The starting design is a 72-residue minibinder against phosphatidylethanolamine binding protein 4 from Clupeocephala.

Target sequence: MCSRNNSICSHNSLTFRDRQNEDFPAIKPPSQRPITKKTYVLVMVDPDAPSRSKQTSAYWRHWLVVDIQGSALKKGQIEGTSLTDYNPPTPPQKSGFHRYQFMLFEQPPGTPVSLTNKEKASRGKWDFQAFITRFDLGEPVATLQFLTQNYKD

Starting binder: SLIFNIPLPDLRIRARLNDDNNVEFEALHIIDGRPLLFEGRVPMDDDGRASASITRPDGKLASVDASYRPPQ

Backbone model:
Amino acid sequence: MCSRNNSICSHNSLTFRDRQNEDFPAIKPPSQRPITKKTYVLVMVDPDAPSRSKQTSAYWRHWLVVDIQGSALKKGQIEGTSLTDYNPPTPPQKSGFHRYQFMLFEQPPGTPVSLTNKEKASRGKWDFQAFITRFDLGEPVATLQFLTQNYKD
Amino acid sequence: SLIFNIPLPDLRIRARLNDDNNVEFEALHIIDGRPLLFEGRVPMDDDGRASASITRPDGKLASVDASYRPPQ
């Protein structure tokens, strides 16, 4: 679906890039591990569900993809396992601005990532910090937050 | 360098860090067939954050924030 007001209809990719040129030449190892061998976790959440003023369903898990191949990510593509299928942002009318937060984590090697049965049963009231801690994801390597509200507000 | 590229059918967001330490944003968000297009160019602050406010086609504001922690 493309709008008459705007013809931007492409871009099927997500890419993480490591700034390799900040390494000092004497310190940069010639046999460092390639970025294409790493895997990543992408998380999309909304802490303002159902509204900014009443966050009774925070965090709402909009999307969760694990085992994302670094080689695909470098090309701007998300190739991984979707543990939570994408749920589009549809902020309810009069719910204020919602923060749609994306976070990209490097996945520790040898650590399979999965949801508990309780987590699989609902997107809402997700304890996102407990998930990060459980799989030792650390701090995200990149984040993005976009704020929007219902178009009639 | 490309920080984020989100290629969903209803939500496409690119954020790119330029050599001059500015972040270029471009985004398209489609709700019920209504496109929200925004773009902007803002300096990244000392904490690795960049923010922009964008006027939607309906005249209302939306905003985008990004952060990047290089693995240095």
């Amino acid at each position: 679906m493309c709008s008459r007001n705007n013809s931007i209809c492409s871009h099927n990719s997500l890419t993480f890039r490591d700034r390799q040129n900040e390494d000092f030449p004497a310190i940069k190892p010639p046999s460092q591990r390639p970025i294409t061998k790493k895997t990543y976790v992408l998380v999309m959440v909304d802490p303002d569900a159902p509204s900014r003023s009443k966050q009774t369903s925070a965090y709402w898990r909009h999307w969760l993809v694990v085992d994302i191949q670094g080689s695909a990510l470098k090309k701007g593509q998300i190739e991984g396992t979707s543990l939570t299928d994408y749920n589009p942002p549809t902020p309810p009318q009069k719910s204020g601005f919602h923060r749609y937060q994306f976070m990209l984590f490097e996945q520790p090697p040898g650590t399979p990532v999965s949801l508990t049965n309780k987590e699989k049963a609902s997107r809402g009231k997700w304890d996102f910090q407990a998930f990060i801690t459980r799989f030792d994801l650390g701090e995200p390597v990149a984040t993005l937050q976009f704020l929007t509200q219902n178009y009639k507000d | 360098s490309l920080i984020f590229n989100i290629p969903l059918p209803d939500l496409r967001i690119r954020a790119r860090l330029n050599d001059d330490n500015n972040v270029e944003f471009e985004a398209l968000h489609i709700i019920d067939g209504r496109p929200l297009l925004f773009e902007g160019r803002v300096p990244m602050d000392d904490d690795g954050r960049a923010s922009a406010s964008i006027t939607r086609p309906d005249g209302k504001l939306a905003s985008v924030d990004a952060s990047y922690r290089p693995p240095q």

The binder's sixth strand pairs with a target strand, forming backbone hydrogen bonds to target Val141, Thr143, Gln145 and Leu147. Nonpolar side chains from its first two strands cover a patch that includes target Phe102, Leu144 and Phe146. All structures and binding effects here are computed predictions, not experimental measurements.

Each mutant is made from, and compared with, the best design so far, called the parent. Residues belong to the binder unless assigned to the target.

## Mutant 1

N5D/R56A changes Asn5, which grazes target Gly76, and Arg56, which hydrogen-bonds to target Thr148. Predicted binding is reduced, and no reliable pose emerges. Losing the arginine's bond may contribute.

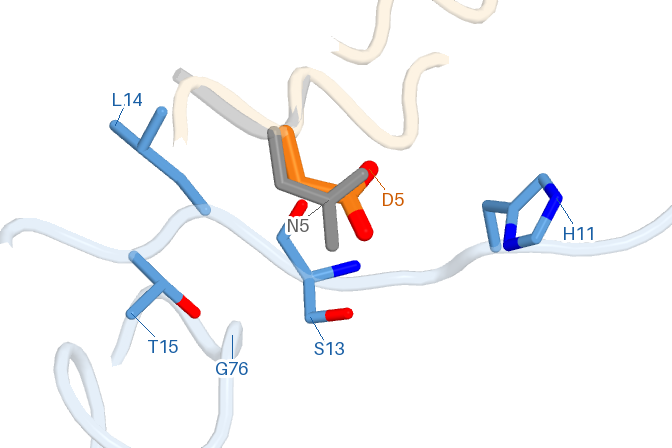
N5D overlaid on the parent's pose near target Thr15 and Gly76, with the old side chain gray, the new one orange and target residues blue. Throughout, dashed lines are the polar contacts of just the one model drawn; the text follows the consensus of the predictions, so the two can differ.

## Mutant 2

In L2V/I13V/L61I, Ile13 starts against target Leu144, Leu61 brushes target Phe97 and Gln149, and Leu2 has no stable contact. Predicted affinity decreases, leaving the placement uncertain. Shortening Ile13 might loosen the nonpolar packing.

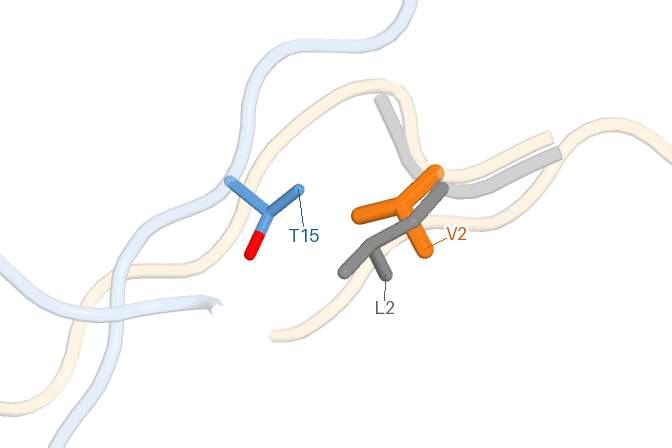
L2V overlaid on the parent's pose, with target Thr15.

## Mutant 3

R14A/K60R/A66I alters the noncontacting Arg14, Lys60, which bonds to the backbone of target Asp153, and Ala66, which scarcely reaches target Thr143 and Leu144. Predicted binding is improved, and this becomes the parent.

Arg60 bonds to the backbones of both target Tyr151 and Asp153, while Ile66 rests on target Leu144. The binder shifts, bringing Asp32 against target Tyr151 and losing Arg56's bond. Either the added bonding or the fuller packing could explain the gain.

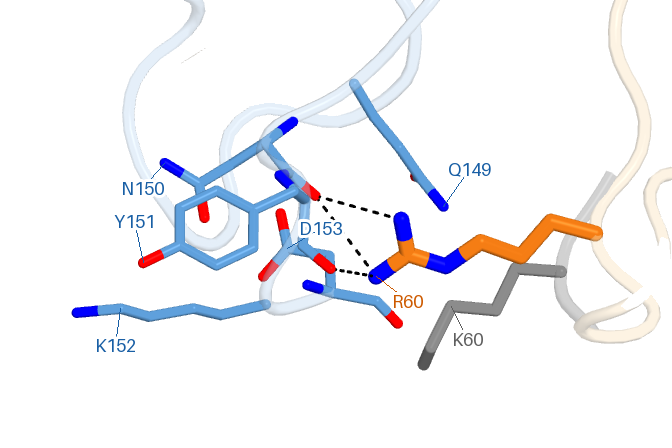
K60R with target Tyr151 and Asp153.

## Mutant 4

L11V/S53I/P57T shortens Leu11, which lies against target Phe102 and Phe146. Pro57 skims target Ser10, and Ser53 has no steady partner. The combination is predicted to be strongly deleterious, and its pose is unresolved. Valine may be too short to reach both rings.

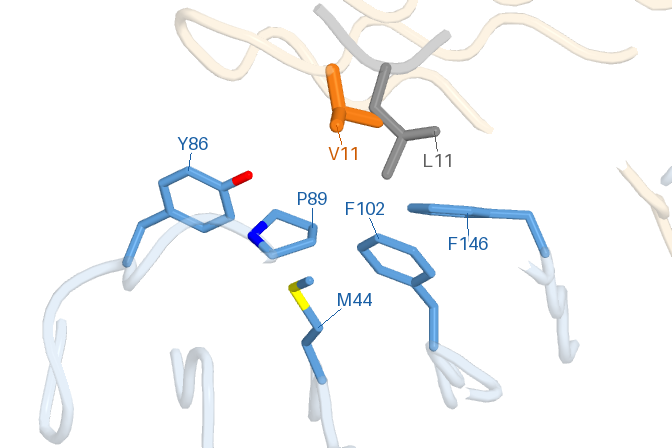
L11V with target Phe102 and Phe146.

## Mutant 5

D20R/D46W replaces two loop aspartates without lasting target contacts. Predicted affinity decreases sharply, and the binder cannot be placed reliably. The contacts do not explain why.

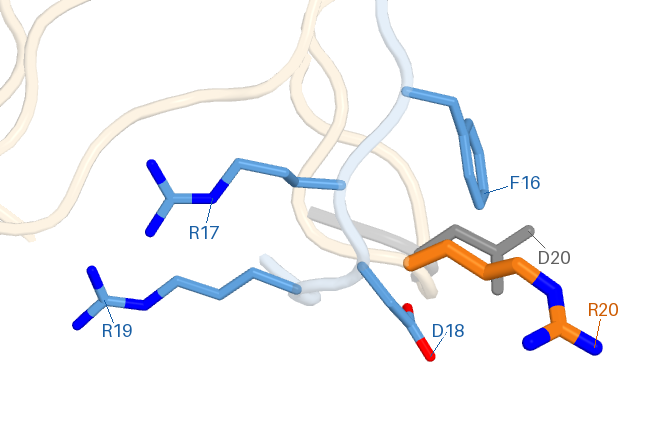
D20R overlaid on the parent's pose near target Arg17 and Arg19.

## Mutant 6

P43S changes a fourth-strand proline that does not engage the target. Predicted binding is reduced. Serine makes no contact either, but the binder moves and Ile13 loses contact with target Phe146, suggesting an indirect effect.

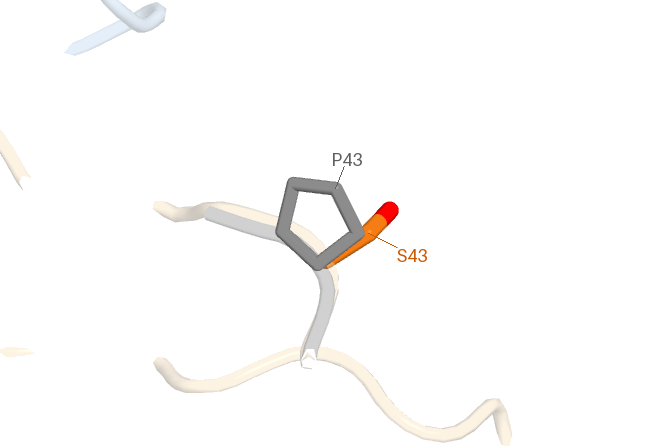
P43S, with the parent overlaid on the new pose.

## Mutant 7

L17E/D20T/P35Y alters three residues lacking steady contacts, in strand two, a loop and strand four. Predicted binding is greatly reduced. The replacements also find no partners, while a shift costs Ser67 a hydrogen bond to target Thr143, perhaps part of the cause.

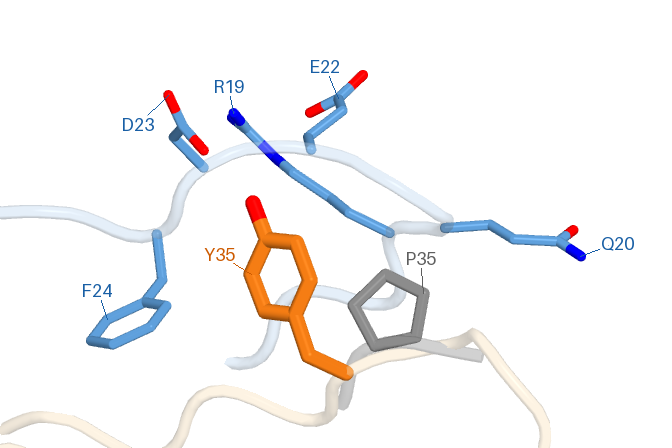
P35Y near target Arg19 and Gln20, with the parent overlaid on the new pose.

## Mutant 8

G40Y/P43D/S67Y changes two noncontacting fourth-strand residues and Ser67, which bonds to target Thr143 through both backbone and side chain. Predicted affinity falls steeply, with no dependable pose. Tyrosine probably cannot reproduce serine's short-range bond, though the other mutations may matter too.

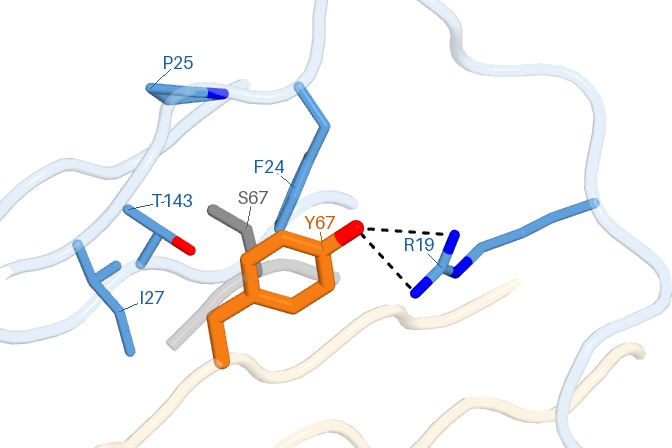
S67Y with target Phe24 and Thr143.

## Mutant 9

I13W/P43Y enlarges Ile13, nestled among target Phe102, Leu144 and Phe146, and the noncontacting Pro43. The pair is predicted to be highly deleterious, and its placement is uncertain. Tryptophan may overfill the space, although replacing Pro43 was already unfavorable in mutant 6.

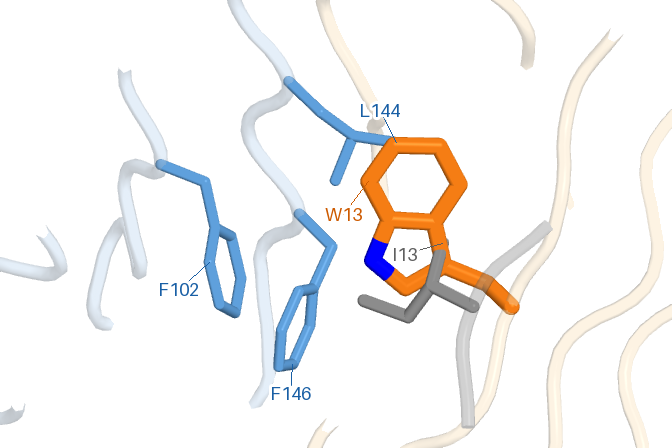
I13W overlaid on the parent's pose, with target Phe102, Leu144 and Phe146.

## Mutant 10

F4L/P71D changes Phe4, which contacts target Leu42, Phe102 and residues 142 to 144, and Pro71, an unengaged loop residue. Predicted affinity increases, and both mutations are carried forward.

Leu4 keeps only target Phe102, while Asp71 touches target Ile35 and forms a salt bridge with target Lys38. The pose adjusts, restoring Arg56's bond and releasing Asp32's contact. The new charge pair plausibly helps, but neither mutation is tested alone.

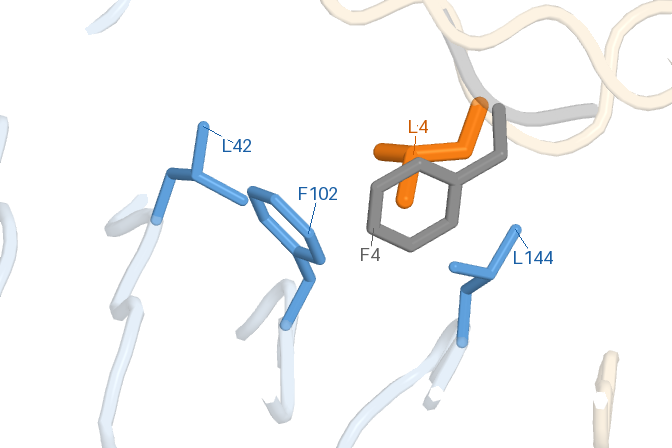
F4L near target Leu42, Phe102 and Leu144, with the parent overlaid on the new pose.

## Mutant 11

R69E reverses the charge of a sixth-strand residue whose backbone pairs with target Val141. The mutation is predicted to be deleterious. The pairing survives, but the binder shifts and His29 leaves target Pro89. Repulsion from nearby acidic target residues is one possible cause.

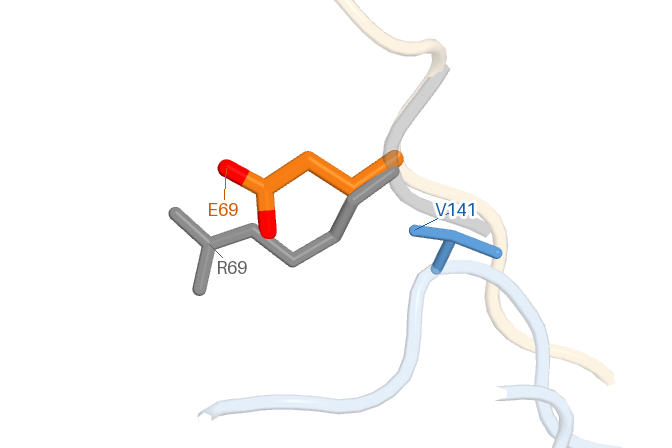
R69E beside target Val141, with the parent overlaid on the new pose.

## Mutant 12

R34L/S63K/Y68E affects Arg34, against target Tyr151, Ser63, paired with target Leu147, and Tyr68, grazing target Val141 and Ala142. Predicted binding is much reduced, without a trustworthy pose. Two new charges on the sixth strand might disturb its pairing.

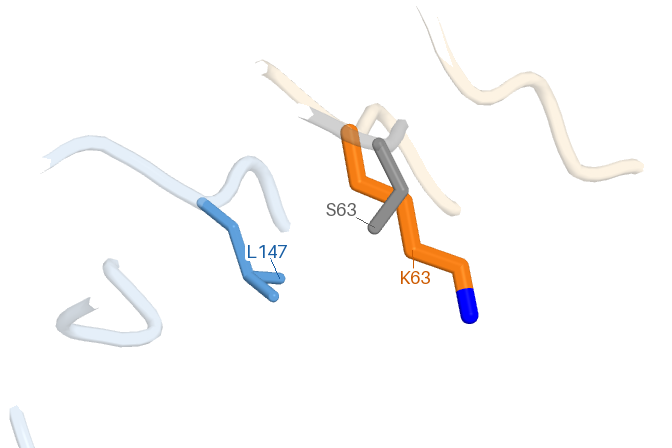
S63K overlaid on the parent's pose, with target Leu147.

## Mutant 13

I66K puts lysine where isoleucine meets target Leu144. Predicted affinity decreases greatly, and no clear pose remains. This position appears to need a nonpolar side chain, probably because burying an unpaired charge is costly.

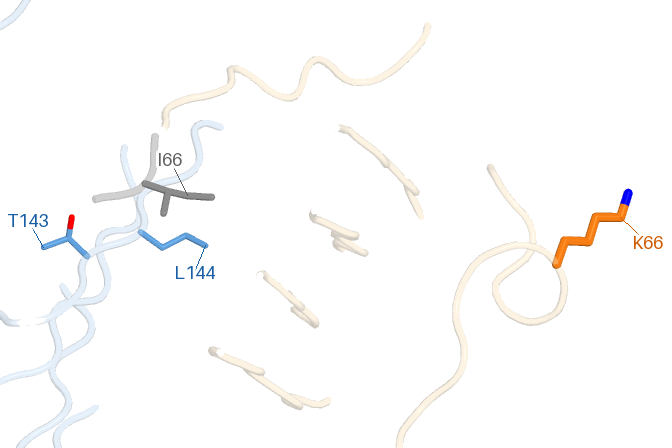
I66K overlaid on the parent's pose, with target Thr143 and Leu144.

## Mutant 14

H29R/Y68F replaces His29, resting on target Pro89, and Tyr68, lightly touching target Val141 and Ala142. Predicted binding is reduced. Arg29 trades target Pro89 for a bond to target Thr148, Phe68 stays peripheral, and Ile31 reaches target Tyr151. Arg56's bond and Asp71's salt bridge disappear, losses that may outweigh the gains.

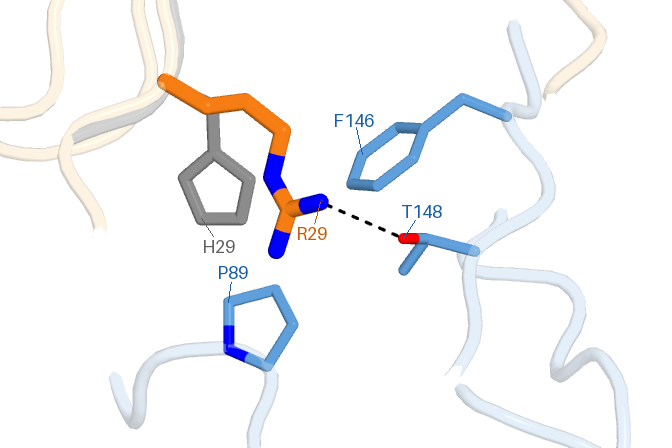
H29R near target Pro89 and Thr148, with the parent overlaid on the new pose.

## Mutant 15

L2Y/I6W enlarges Leu2, which skims target Leu73, Lys74 and Gly76, and Ile6, seated against target Leu42, Trp63 and Phe102. A large drop in predicted affinity follows, with the pose undetermined. Tryptophan may be too bulky for Ile6's site.

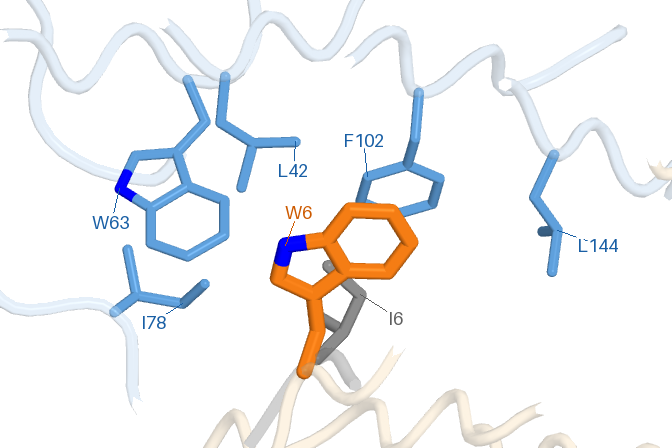
I6W overlaid on the parent's pose, with target Leu42, Trp63 and Phe102.

## Mutant 16

A27I lengthens a third-strand alanine that has no steady target contact. It is predicted to be strongly beneficial and joins the parent.

Ile27 reaches target Phe146. As the binder resettles, Leu11 meets target Pro89, His29 bonds to that proline's backbone, and Val64 contacts target Leu144. Pro7, Asp10 and Arg56 each lose an interaction. The larger side chain likely fills a gap beside the aromatic ring and seats its neighbors better.

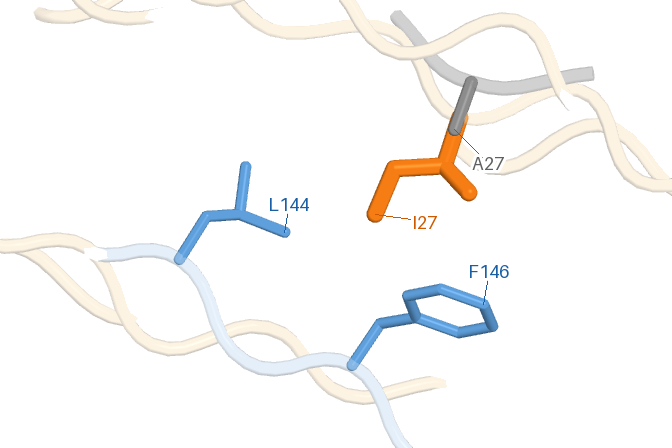
A27I near target Leu144 and Phe146, with the parent overlaid on the new pose.

## Mutant 17

E26D/I27V/D65Y changes the noncontacting Glu26, Ile27 on target Phe146, and Asp65, bonded to target Gln145. Predicted binding is essentially unchanged, so the parent stays. Val27 still reaches the ring, and Tyr65 loses the side-chain bond but keeps the backbone pairing, which may be what matters.

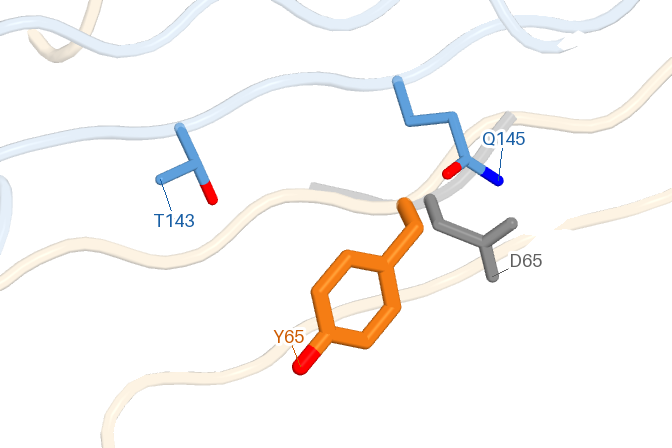
D65Y with target Thr143 and Gln145.

## Mutant 18

L2I/R34E/A52S alters Leu2, loosely beside target Leu73, Arg34, on target Tyr151, and Ala52, on target Leu14. The set is predicted to be neutral and is not kept. Ile2 remains marginal, Glu34's contact fades and Ser52 has none, while Arg69 gains a bond to the backbone of target Glu139. These changes may offset one another.

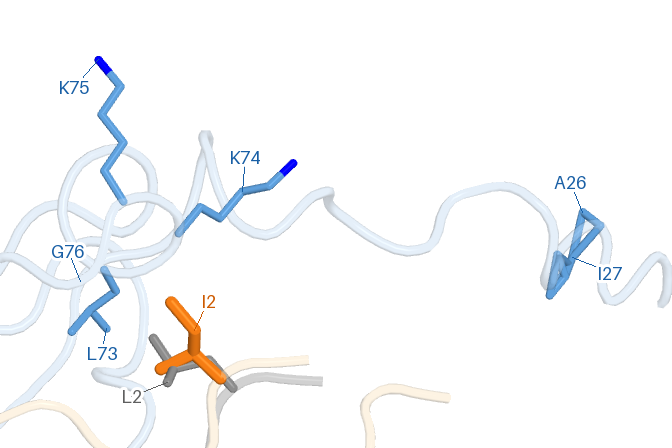
L2I with target Leu73, Lys74, Lys75 and Gly76.

## Mutant 19

E39N replaces a fourth-strand glutamate that hydrogen-bonds to target Thr15 and forms a salt bridge with target Arg17. Predicted affinity is about the same, and the parent is retained. Asn39 loses these contacts, while a shift lets Arg60 bond to the backbone of target Asn150. The glutamate's interactions seem dispensable or compensated.

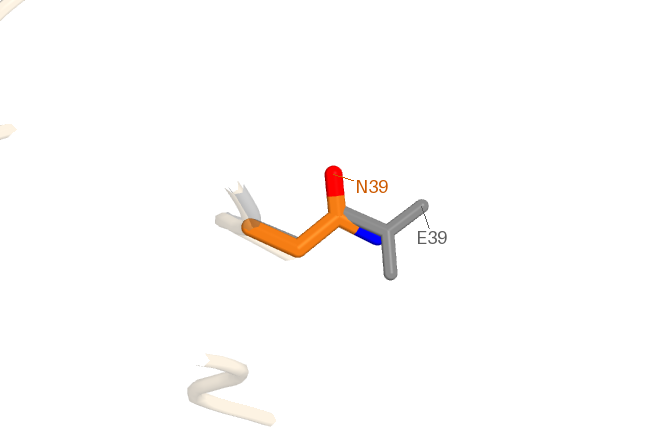
E39N, with the parent overlaid on the new pose.

## What the target wants

The best design is mutant 16, which carries F4L/R14A/A27I/K60R/A66I/P71D. Its interface is confidently modelled, and predicted binding is greatly improved over the start.

Final binder: SLILNIPLPDLRIAARLNDDNNVEFEILHIIDGRPLLFEGRVPMDDDGRASASITRPDGRLASVDISYRPDQ

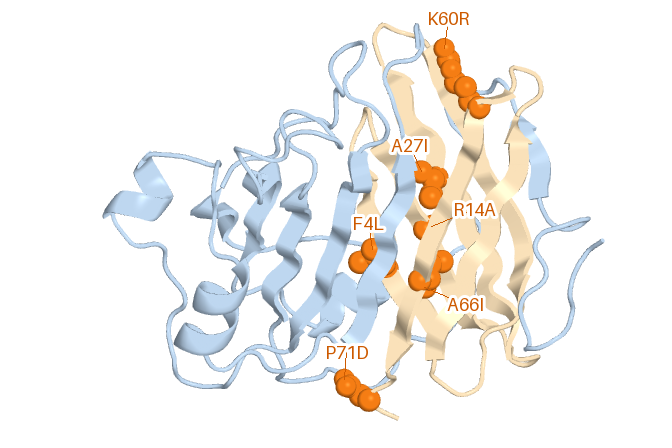
The final complex, with the target pale blue, the binder pale orange and side chains that differ from the start as orange spheres.

The predictions favor medium-sized aliphatic side chains over target Phe102, Leu144 and Phe146. The clearest evidence comes from binder position 27, where isoleucine far outperforms alanine and valine appears tolerated, and position 66, where isoleucine far outperforms lysine. Leu4, Ile6, Leu11 and Ile13 complete this surface.

The favored designs also keep the backbone pairing of binder positions 63, 65, 67 and 69, with small polar serines at 63 and 67 and arginine preferred to glutamate at 69. Around this core, His29 meets target Pro89, Arg60 bonds to the target's C-terminal backbone, and Asp71 pairs with target Lys38, although support for these three comes only from combined mutations.

The predictions argue against lysine at 66 and, less directly, against tryptophan at 6 or 13, shortening Leu11 or Ile13, and tyrosine at 67. The side chains at 39 and 65 look more forgiving. A lack of contacts does not make a position safe to change, since every mutant replacing Asp20 or Pro43 has reduced predicted binding.